# Nanobody substitutions against a DUF3846 protein

The target is a DUF3846 domain-containing protein from Priestia aryabhattai.

Target sequence: MLKVIIVEPNEMPYVREIGDGLYCMRKIVGGYIECVNLGIGLTLVCNEEGKLNGLPPNRIVGGDVIAGTFFLTKREANTGDFVDLSELEIEMLMNDFCEFVIGR

Starting nanobody (each chain is numbered sequentially): QVQLQESGGGLVQAGGSLRLSCAGSGRSLSSFTNAWFRQAPGKEREFVSSIYRGGTSAVYRDSVKGRFTIARDNAANAVYLQMNSLKPEDTAVYYCAAIRIVTRELYWGQGTQVTVSS

Predicted starting complex, target first:
């Protein structure tokens, strides 16, 4: 199980434990995954073709529109493995992503 | 953009105290989550404490709770880390950071060395 933050369009972000396999990740984003590095080990996982597949706009992150549901996670620097977000990382990310950038 | 400069590090005996300062220039630090990280030789940089963007709520790594206090002074455009009851395990280079993950903005200072001897 992997502790992540789920961000749905027009919704407040929330903490969830998910299966740590590719199947679970693909279910959450609705397709093949794309990983975007956010610095300090933090990673955004979204639908690779979200805009092409017409998923709703969600957030603007670093000037780019992220379409559809995405989740925030952490990757181990040496292995690239997905690992749990710490309580401290969760609070920082929740604070940052609590605003609705597109449409509000 | 934002430039950060740490100061206040040094050598201190176990049980002692130090106050680290992080001076910001360019933009107001209150526009960011302000954080302290530390890195001991041969280890990964680890989170120590943060104060949230636009607020006063603070977060601490478990191992420093009750010993360290983070504060932001908007008039001075500075962030502080008061470190009390220091332990040899606290020995590290301490880095100040200004963070806004949603805009992919991450600014680091050059670091200040803290050495705690037993």
């Amino acid at each position: 199980m992997l502790k992540v933050i789920i961000v749905e369009p027009n919704e407040m972000p929330y903490v969830r434990e998910i299966g740590d396999g590719l199947y679970c990740m693909r279910k959450i984003v609705g397709g093949y995954i794309e990983c975007v590095n956010l610095g300090i080990g933090l990673t955004l996982v979204c639908n690779e073709e979200g805009k092409l597949n017409g998923l709703p706009p969600n957030r603007i992150v670093g000037g780019d529109v992220i379409a559809g549901t995405f989740f925030l996670t952490k990757r181990e620097a040496n292995t690239g493995d997905f690992v749990d977000l710490s309580e401290l990382e969760i609070e920082m990310l929740m604070n940052d992503f609590c605003e609705f950038v597109i449409g509000r | 953009q934002v430039q950060l400069q740490e100061s206040g590090g040094g050598l201190v005996q176990a049980g002692g105290s130090l106050r680290l300062s992080c001076a910001g220039s360019g933009r107001s630090l209150s526009s960011f989550t302000n954080a302290w990280f530390r890195q001991a030789p041969g280890k990964e940089r680890e989170f120590v404490s943060s104060i949230y963007r636009g607020g006063t709520s603070a977060v601490y790594r478990d191992s420093v709770k009750g010993r360290f206090t983070i504060a932001r002074d908007n008039a001075a455009n500075a962030v502080y880390l008061q470190m009390n009851s220091l332990k040899p395990e606290d020995t590290a280079v301490y880095y100040c950071a200004a963070i806004r993950i949603v805009t992919r903005e991450l600014y680091w200072g050059q670091g200040t060395q803290v050495t705690v001897s037993s």

All structures and changes in binding described here come from prediction, not measurement.

## Trial 1

Variant p.Ala58Pro + p.Ile101Phe has much higher predicted affinity than the starting binder. In CDR3, Ile101 rests against the target's Leu38, Leu42, Leu93 and Phe97. Phe101 gives up Phe97 but adds Ile40, Met92 and Asp96, keeping its backbone hydrogen bond to Asp96. The larger ring plausibly fills this hydrophobic patch better, although Pro58, which makes no lasting contact, could help by stiffening CDR2. This variant becomes the parent.

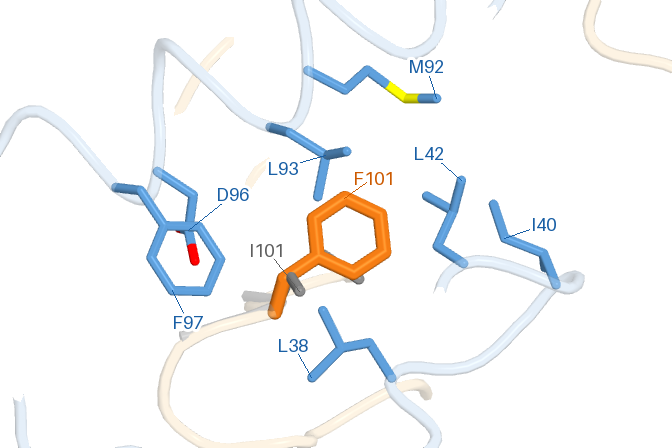
The p.Ile101Phe site, with the old side chain gray, the new one orange, and target residues including Leu38, Ile40 and Met92 blue. Each close-up shows one of several predicted models, with close polar atoms joined by dashes; only those that persist from model to model count as bonds in the text.

## Trial 2

In the model, p.Tyr52Phe + p.Arg53Leu + p.Phe101Tyr renders the binder far less sticky, with no reliable placement on the target. The changes remove Arg53's salt bridge to target Glu99 and bring a hydroxyl to the hydrophobic patch. Either could be costly, and the parent stays.

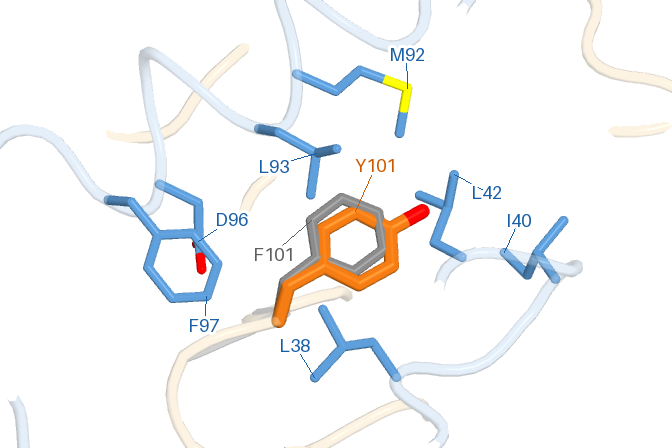
The p.Phe101Tyr site with target Leu38, Ile40, Leu42 and Leu93.

## Trial 3

The substitution p.Tyr52Arg is worth a look, because it impairs predicted binding. The parent's Tyr52 lies along Glu91, Met92 and Asn95 on a target helix. Arg52 hydrogen-bonds to Asn95 but leaves the other two, suggesting that nonpolar packing matters more here than an extra polar bond. Tyrosine is kept.

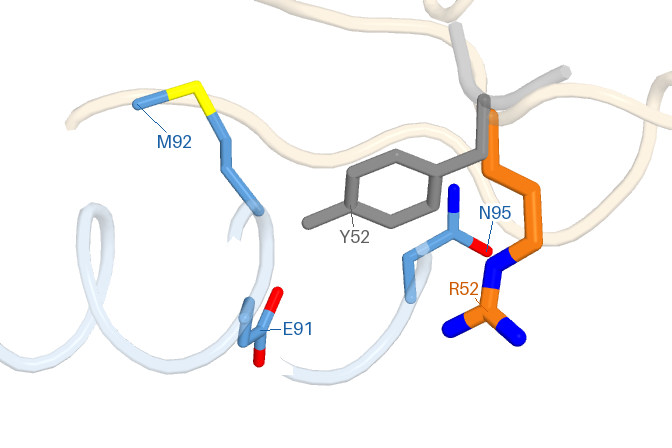
The p.Tyr52Arg site with target Glu91, Met92 and Asn95.

## Trial 4

With p.Tyr52Asp + p.Phe101Leu, modelled engagement of the target wanes. Asp52 loses the helix packing and puts a negative charge near target Glu91, while Leu101 no longer packs against target Ile40 or Asp96. Repulsion and poorer filling may both contribute, despite small contacts gained elsewhere. Neither substitution is kept.

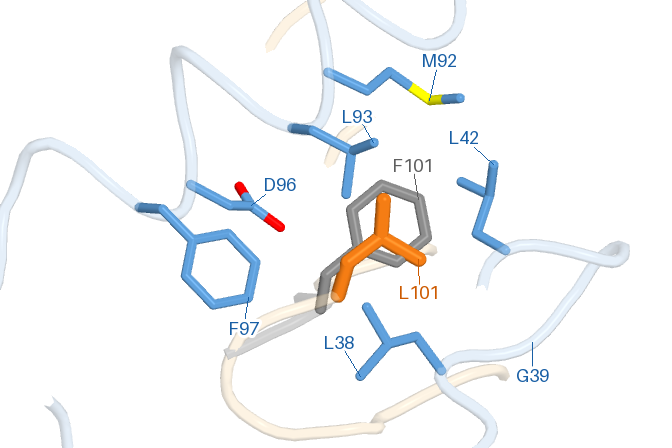
The p.Phe101Leu site with target Leu38, Leu42, Met92 and Leu93.

## Trial 5

Against the target, p.Tyr52Trp + p.Phe101Ser + p.Thr103Leu is predicted to perform far worse than the parent, and is dropped. The binder's Thr103 only grazes target Gly62, so the likelier cause is trading Phe101 for a small, polar serine. Bulky Trp52 may also interfere, but the complex is too uncertain to tell.

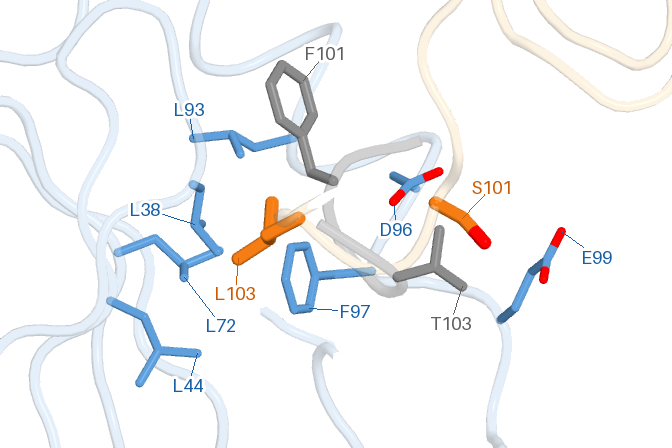
The p.Phe101Ser + p.Thr103Leu sites, laid onto the parent's pose, with target Leu38, Leu93, Asp96 and Phe97.

## Trial 6

The computed effect of p.Thr33Glu + p.Arg100Tyr + p.Val102Trp is strongly detrimental, and no dependable complex emerges. The parent's Arg100 forms salt bridges with target Asp96 and Glu99, while Val102 nestles against Asp96 and Phe97 and pairs its backbone with Gly62. Tryptophan may crowd that site, and Glu33 adds negative charge near an acidic helix. The parent stands.

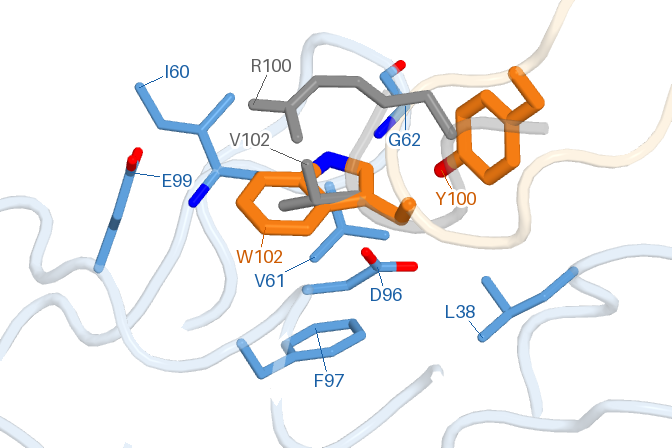
The p.Val102Trp + p.Arg100Tyr sites with target Gly62, Asp96, Phe97 and Glu99.

## Trial 7

Variant p.Phe101Val + p.Val102Lys has much lower predicted affinity than the parent and is set aside. No trustworthy geometry is available, but valine probably underfills the patch that Phe101 covers, and lysine brings a charge to the nonpolar contact with target Phe97.

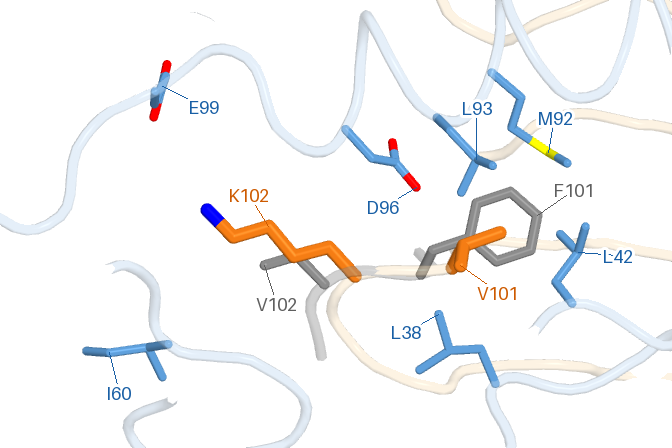
The p.Phe101Val + p.Val102Lys sites with target Leu38, Leu42, Leu93 and Asp96.

## Trial 8

The pair p.Phe101Ser + p.Arg104Leu makes the modelled binder far less sticky, leaving its position unresolved. The parent's Arg104 lies across target Val36, Leu38, Val61 and Gly62 and hydrogen-bonds to the Asn37 backbone. Losing this could matter, but so could losing the ring at 101. Both changes are discarded.

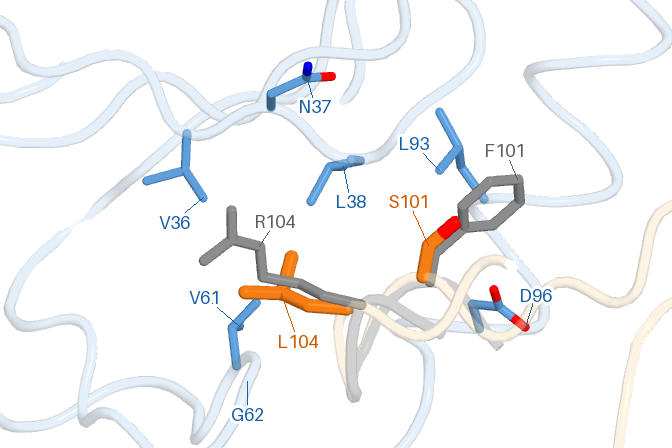
The p.Phe101Ser + p.Arg104Leu sites with target Asn37, Leu38, Val61 and Leu93.

## Trial 9

The combination p.Tyr52Leu + p.Arg104Ile deserves attention, because it improves predicted binding. Leu52 keeps target Met92 and Asn95 while releasing Glu91. Ile104 keeps target Leu38, Val61 and Gly62 without arginine's contacts to Val36 and Asn37. Elsewhere, binder Thr33 meets Met92, Glu44 hydrogen-bonds to Asn78, and Arg53 gains a backbone hydrogen bond to Asn95. Compact hydrophobic side chains may let the binder settle better, though neither can take sole credit. This is the new parent.

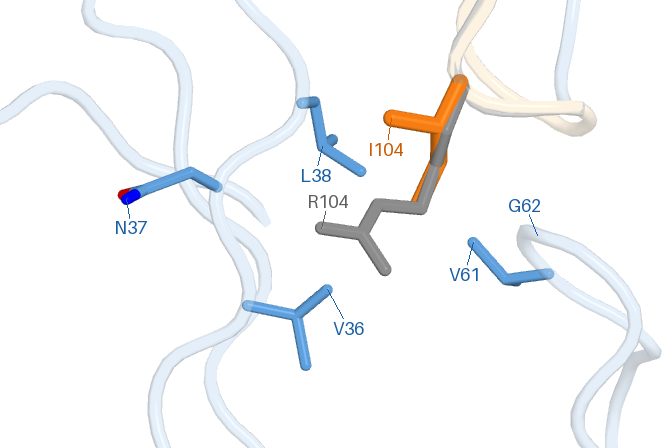
The p.Arg104Ile site with target Val36, Asn37, Leu38, Val61 and Gly62.

## Trial 10

Predicted engagement of the target intensifies with p.Arg100His. Histidine keeps the contact with the target's Phe100 but loses the salt bridge to Asp96. The binder's Val102 exchanges its backbone hydrogen bond to Asp96 for packing, and Thr33 slips off target Met92. These contacts do not readily explain the gain, but the salt bridge appears dispensable. His100 is carried forward.

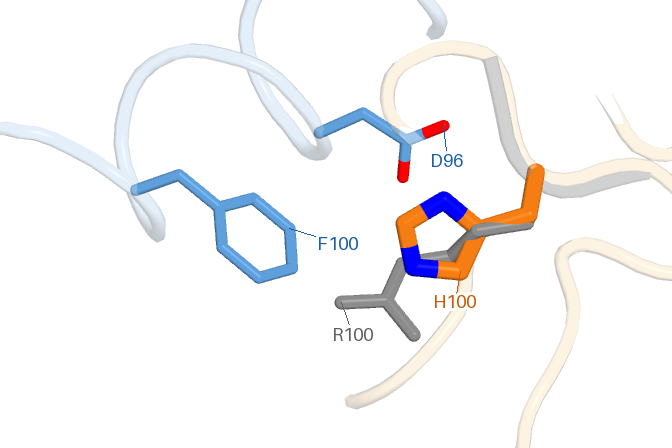
The p.Arg100His site with target Asp96 and Phe100.

## Trial 11

The p.Val102Ala + p.Leu106Glu variant is expected to perform worse than the parent and is not adopted. Ala102 preserves the backbone pairing with target Gly62 and the packing against Asp96 and Phe97, but cannot reach Phe100. At binder position 106, both side chains merely brush target Gly39 and Ile40, so alanine is the likelier cause.

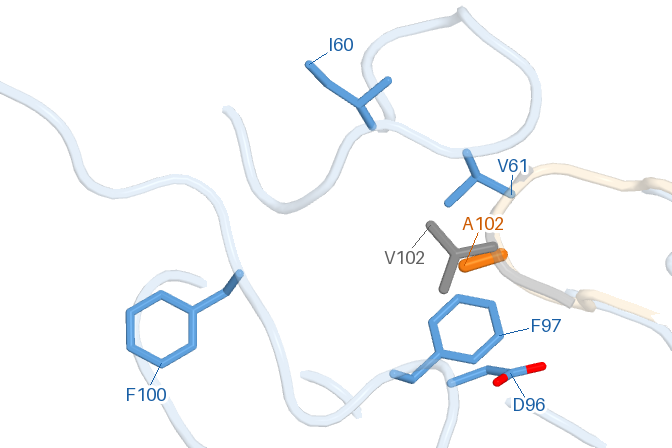
The p.Val102Ala site with target Asp96, Phe97 and Phe100.

## Trial 12

The effect of p.Phe101Tyr + p.Leu106Thr on modelled binding is detrimental. Tyr101 retains most of phenylalanine's contacts but loses target Ile40, which binder Thr106 and Ile99 pick up. A hydroxyl may be unwelcome among the target's leucines, although threonine's share is unknown. The parent is unchanged.

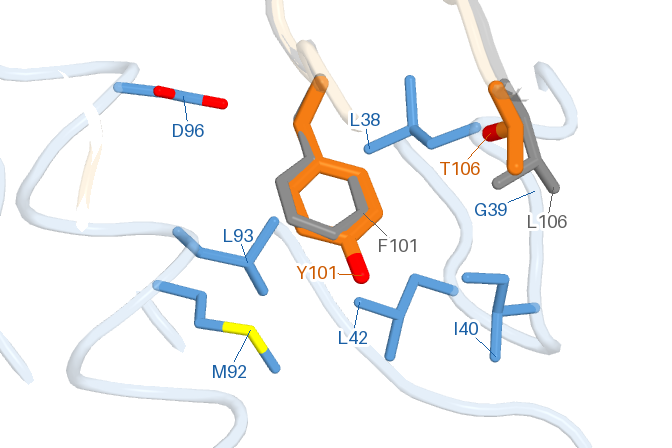
The p.Phe101Tyr + p.Leu106Thr sites with target Leu38, Ile40, Leu42 and Leu93.

## Trial 13

Variant p.Val102Ala has lower predicted affinity than the parent. The backbone bond to target Gly62 survives, but both Ala102 and its neighbor His100 lose touch with the target's Phe100. With no other substitution present, this suggests that valine's branched side chain provides useful packing, and it could account for trial 11. Valine stays.

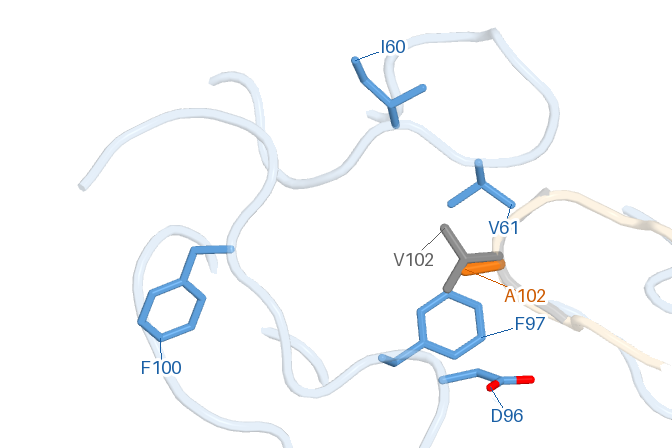
The p.Val102Ala site with target Val61, Asp96, Phe97 and Phe100.

## Trial 14

In the prediction, p.Phe101Met + p.Thr103Ser leaves the binder less sticky. Met101 holds on to target Leu38, Met92, Leu93 and Asp96 but misses Ile40 and Leu42. Ser103, like threonine, scarcely meets target Gly62. Poorer coverage of the hydrophobic patch is the simpler explanation, even though other binder residues gain helix contacts. Neither change is retained.

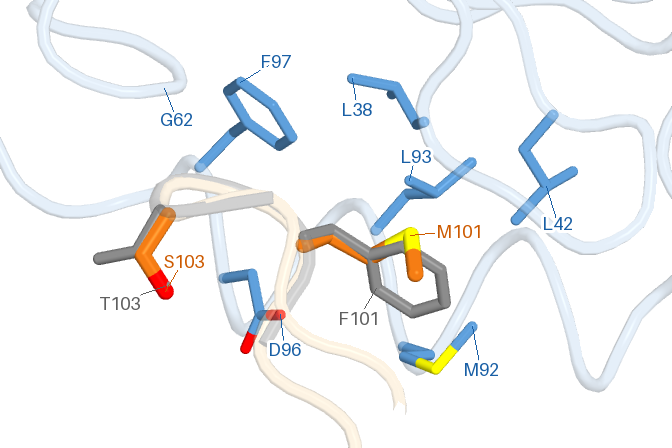
The p.Phe101Met + p.Thr103Ser sites with target Leu38, Leu42, Gly62 and Met92.

## Trial 15

The pair p.Thr33Lys + p.Ile104Leu merits a look, because it severely impairs predicted binding and yields no credible complex. In CDR1, Thr33 sits just beside target Met92, Asn95 and Asp96, where lysine may be too long. Leucine might also fit target Leu38, Val61 and Gly62 less well than isoleucine does. The causes cannot be separated, and the parent remains.

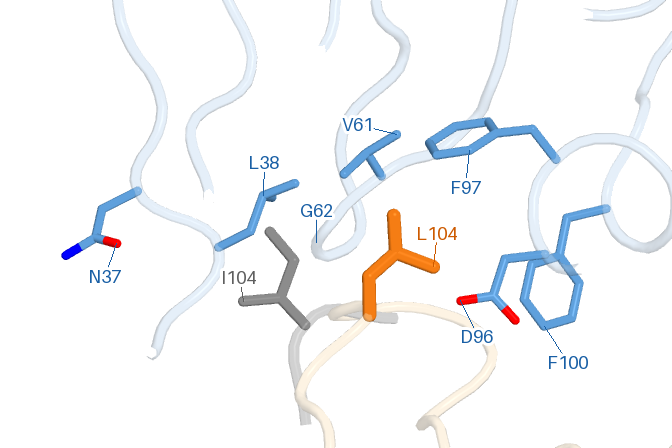
The p.Ile104Leu site with target Leu38, Val61 and Gly62.

## Trial 16

With p.Gly55Ser + p.Ile99Leu + p.Leu106Glu, computed engagement of the target strengthens. Leu99 packs against target Ile40 and Glu106 against Gly39, where their predecessors made only glancing contact. Ser55, like glycine, has no lasting contact. A closer fit along this target segment may explain the gain, but no substitution is isolated. All three enter the parent.

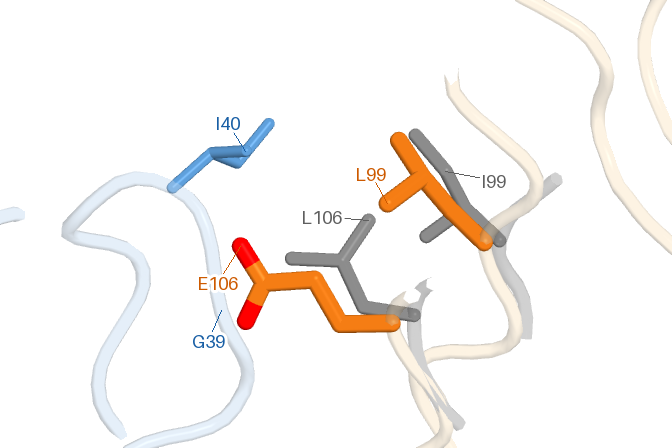
The p.Leu106Glu + p.Ile99Leu sites with target Gly39 and Ile40.

## Trial 17

The p.Arg53Lys + p.Val59Lys variant is predicted to perform on par with the parent. Lys53 reproduces arginine's salt bridges to target Asp96 and Glu99 and its backbone bond to Asn95, so either positive residue seems to serve. Lys59 keeps target Leu88 and adds a salt bridge to Glu91, while binder Leu99 loses Ile40. With no net gain, the parent stays.

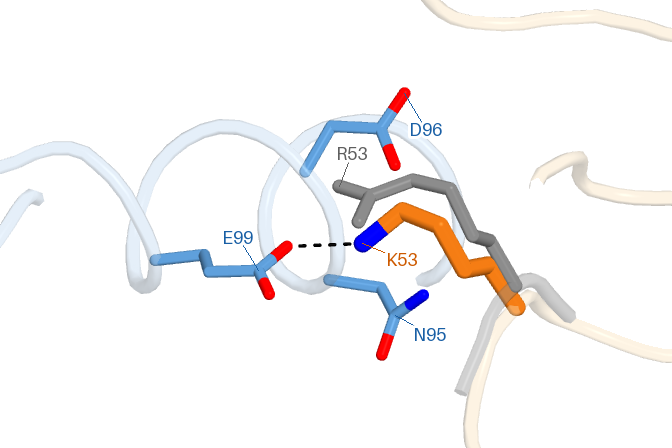
The p.Arg53Lys site with target Asn95, Asp96 and Glu99.

## Trial 18

The predicted effect of p.Leu52Val + p.Val59Leu is essentially neutral. The parent's Leu52 now reaches target Glu91 as well as Met92 and Asn95. Shorter Val52 gives up Glu91, and longer Leu59 takes it over while keeping Leu88. The changes may offset each other, and neither is adopted.

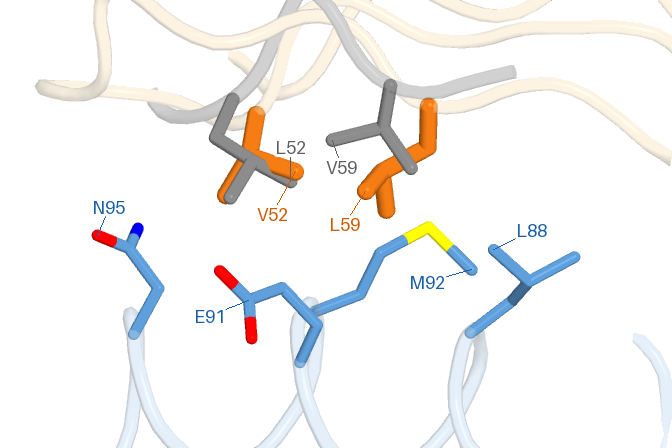
The p.Leu52Val + p.Val59Leu sites with target Leu88, Glu91, Met92 and Asn95.

## Trial 19

Variant p.Leu52Asp + p.Phe101Tyr + p.Val102Ala has far lower predicted affinity than the parent, with no convincing bound arrangement. Charge near target Glu91, a hydroxyl in the hydrophobic patch and reduced packing against target Phe100 probably add up, though only the alanine has been tested alone. The variant is dropped.

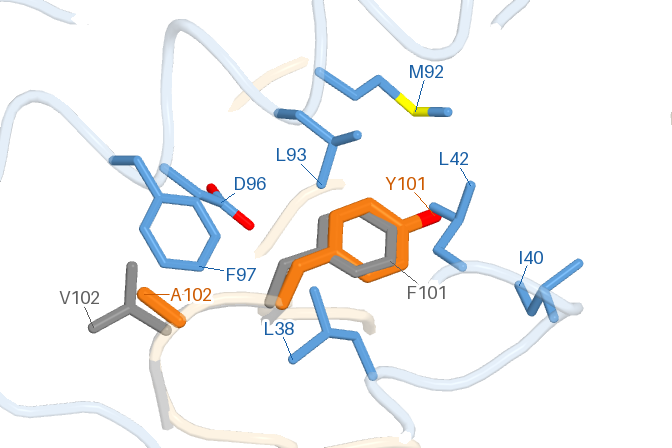
The p.Phe101Tyr + p.Val102Ala sites with target Leu38, Leu42, Asp96 and Phe97.

## The final design and what the target wants

The best design is the parent from trial 16, carrying p.Tyr52Leu + p.Gly55Ser + p.Ala58Pro + p.Ile99Leu + p.Arg100His + p.Ile101Phe + p.Arg104Ile + p.Leu106Glu. It has a confidently modelled interface and is predicted to bind far better than the starting nanobody.

Final sequence: QVQLQESGGGLVQAGGSLRLSCAGSGRSLSSFTNAWFRQAPGKEREFVSSILRGSTSPVYRDSVKGRFTIARDNAANAVYLQMNSLKPEDTAVYYCAALHFVTIEEYWGQGTQVTVSS

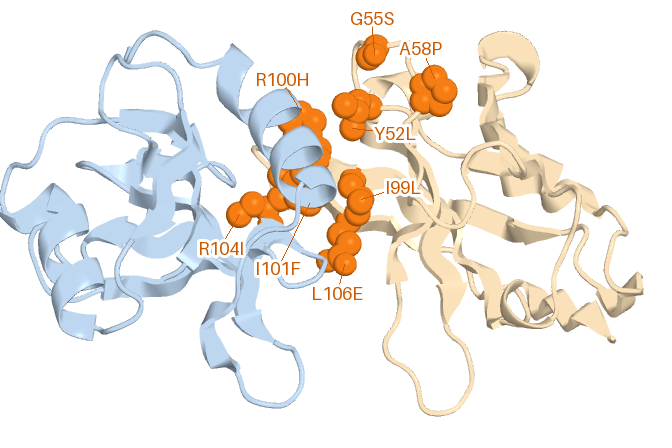
The whole final complex, with the target pale blue, the binder pale orange and side chains that differ from the start as orange spheres.

The predictions favor a hydrophobic CDR3 centered on Phe101, which covers target Leu38, Ile40, Leu42, Met92 and Leu93 and anchors its backbone to Asp96. Every variant replacing this phenylalanine fares worse, though always alongside other changes. Beside it, they favor Val102 against target Phe97 and Phe100, with its backbone paired to Gly62, and histidine over arginine at binder position 100. Ile104 suits target Leu38, Val61 and Gly62, while Leu99 and framework Phe37 and Trp108 gather around target Ile40.

Along the target helix, the predictions favor a compact hydrophobic residue at binder position 52 and a positive charge at 53 facing Asp96 and Glu99. Binder Phe47 and Val59 cover target Leu88, with some apparent freedom at 59.

They argue against charge at binder position 52, polar or smaller side chains at 101 and alanine at 102. Less certainly, they discourage bulky or charged residues at 33 and 102, and leucine at 104. An extra hydrogen bond or salt bridge is not enough in itself: the predictions more consistently reward well-fitted nonpolar packing.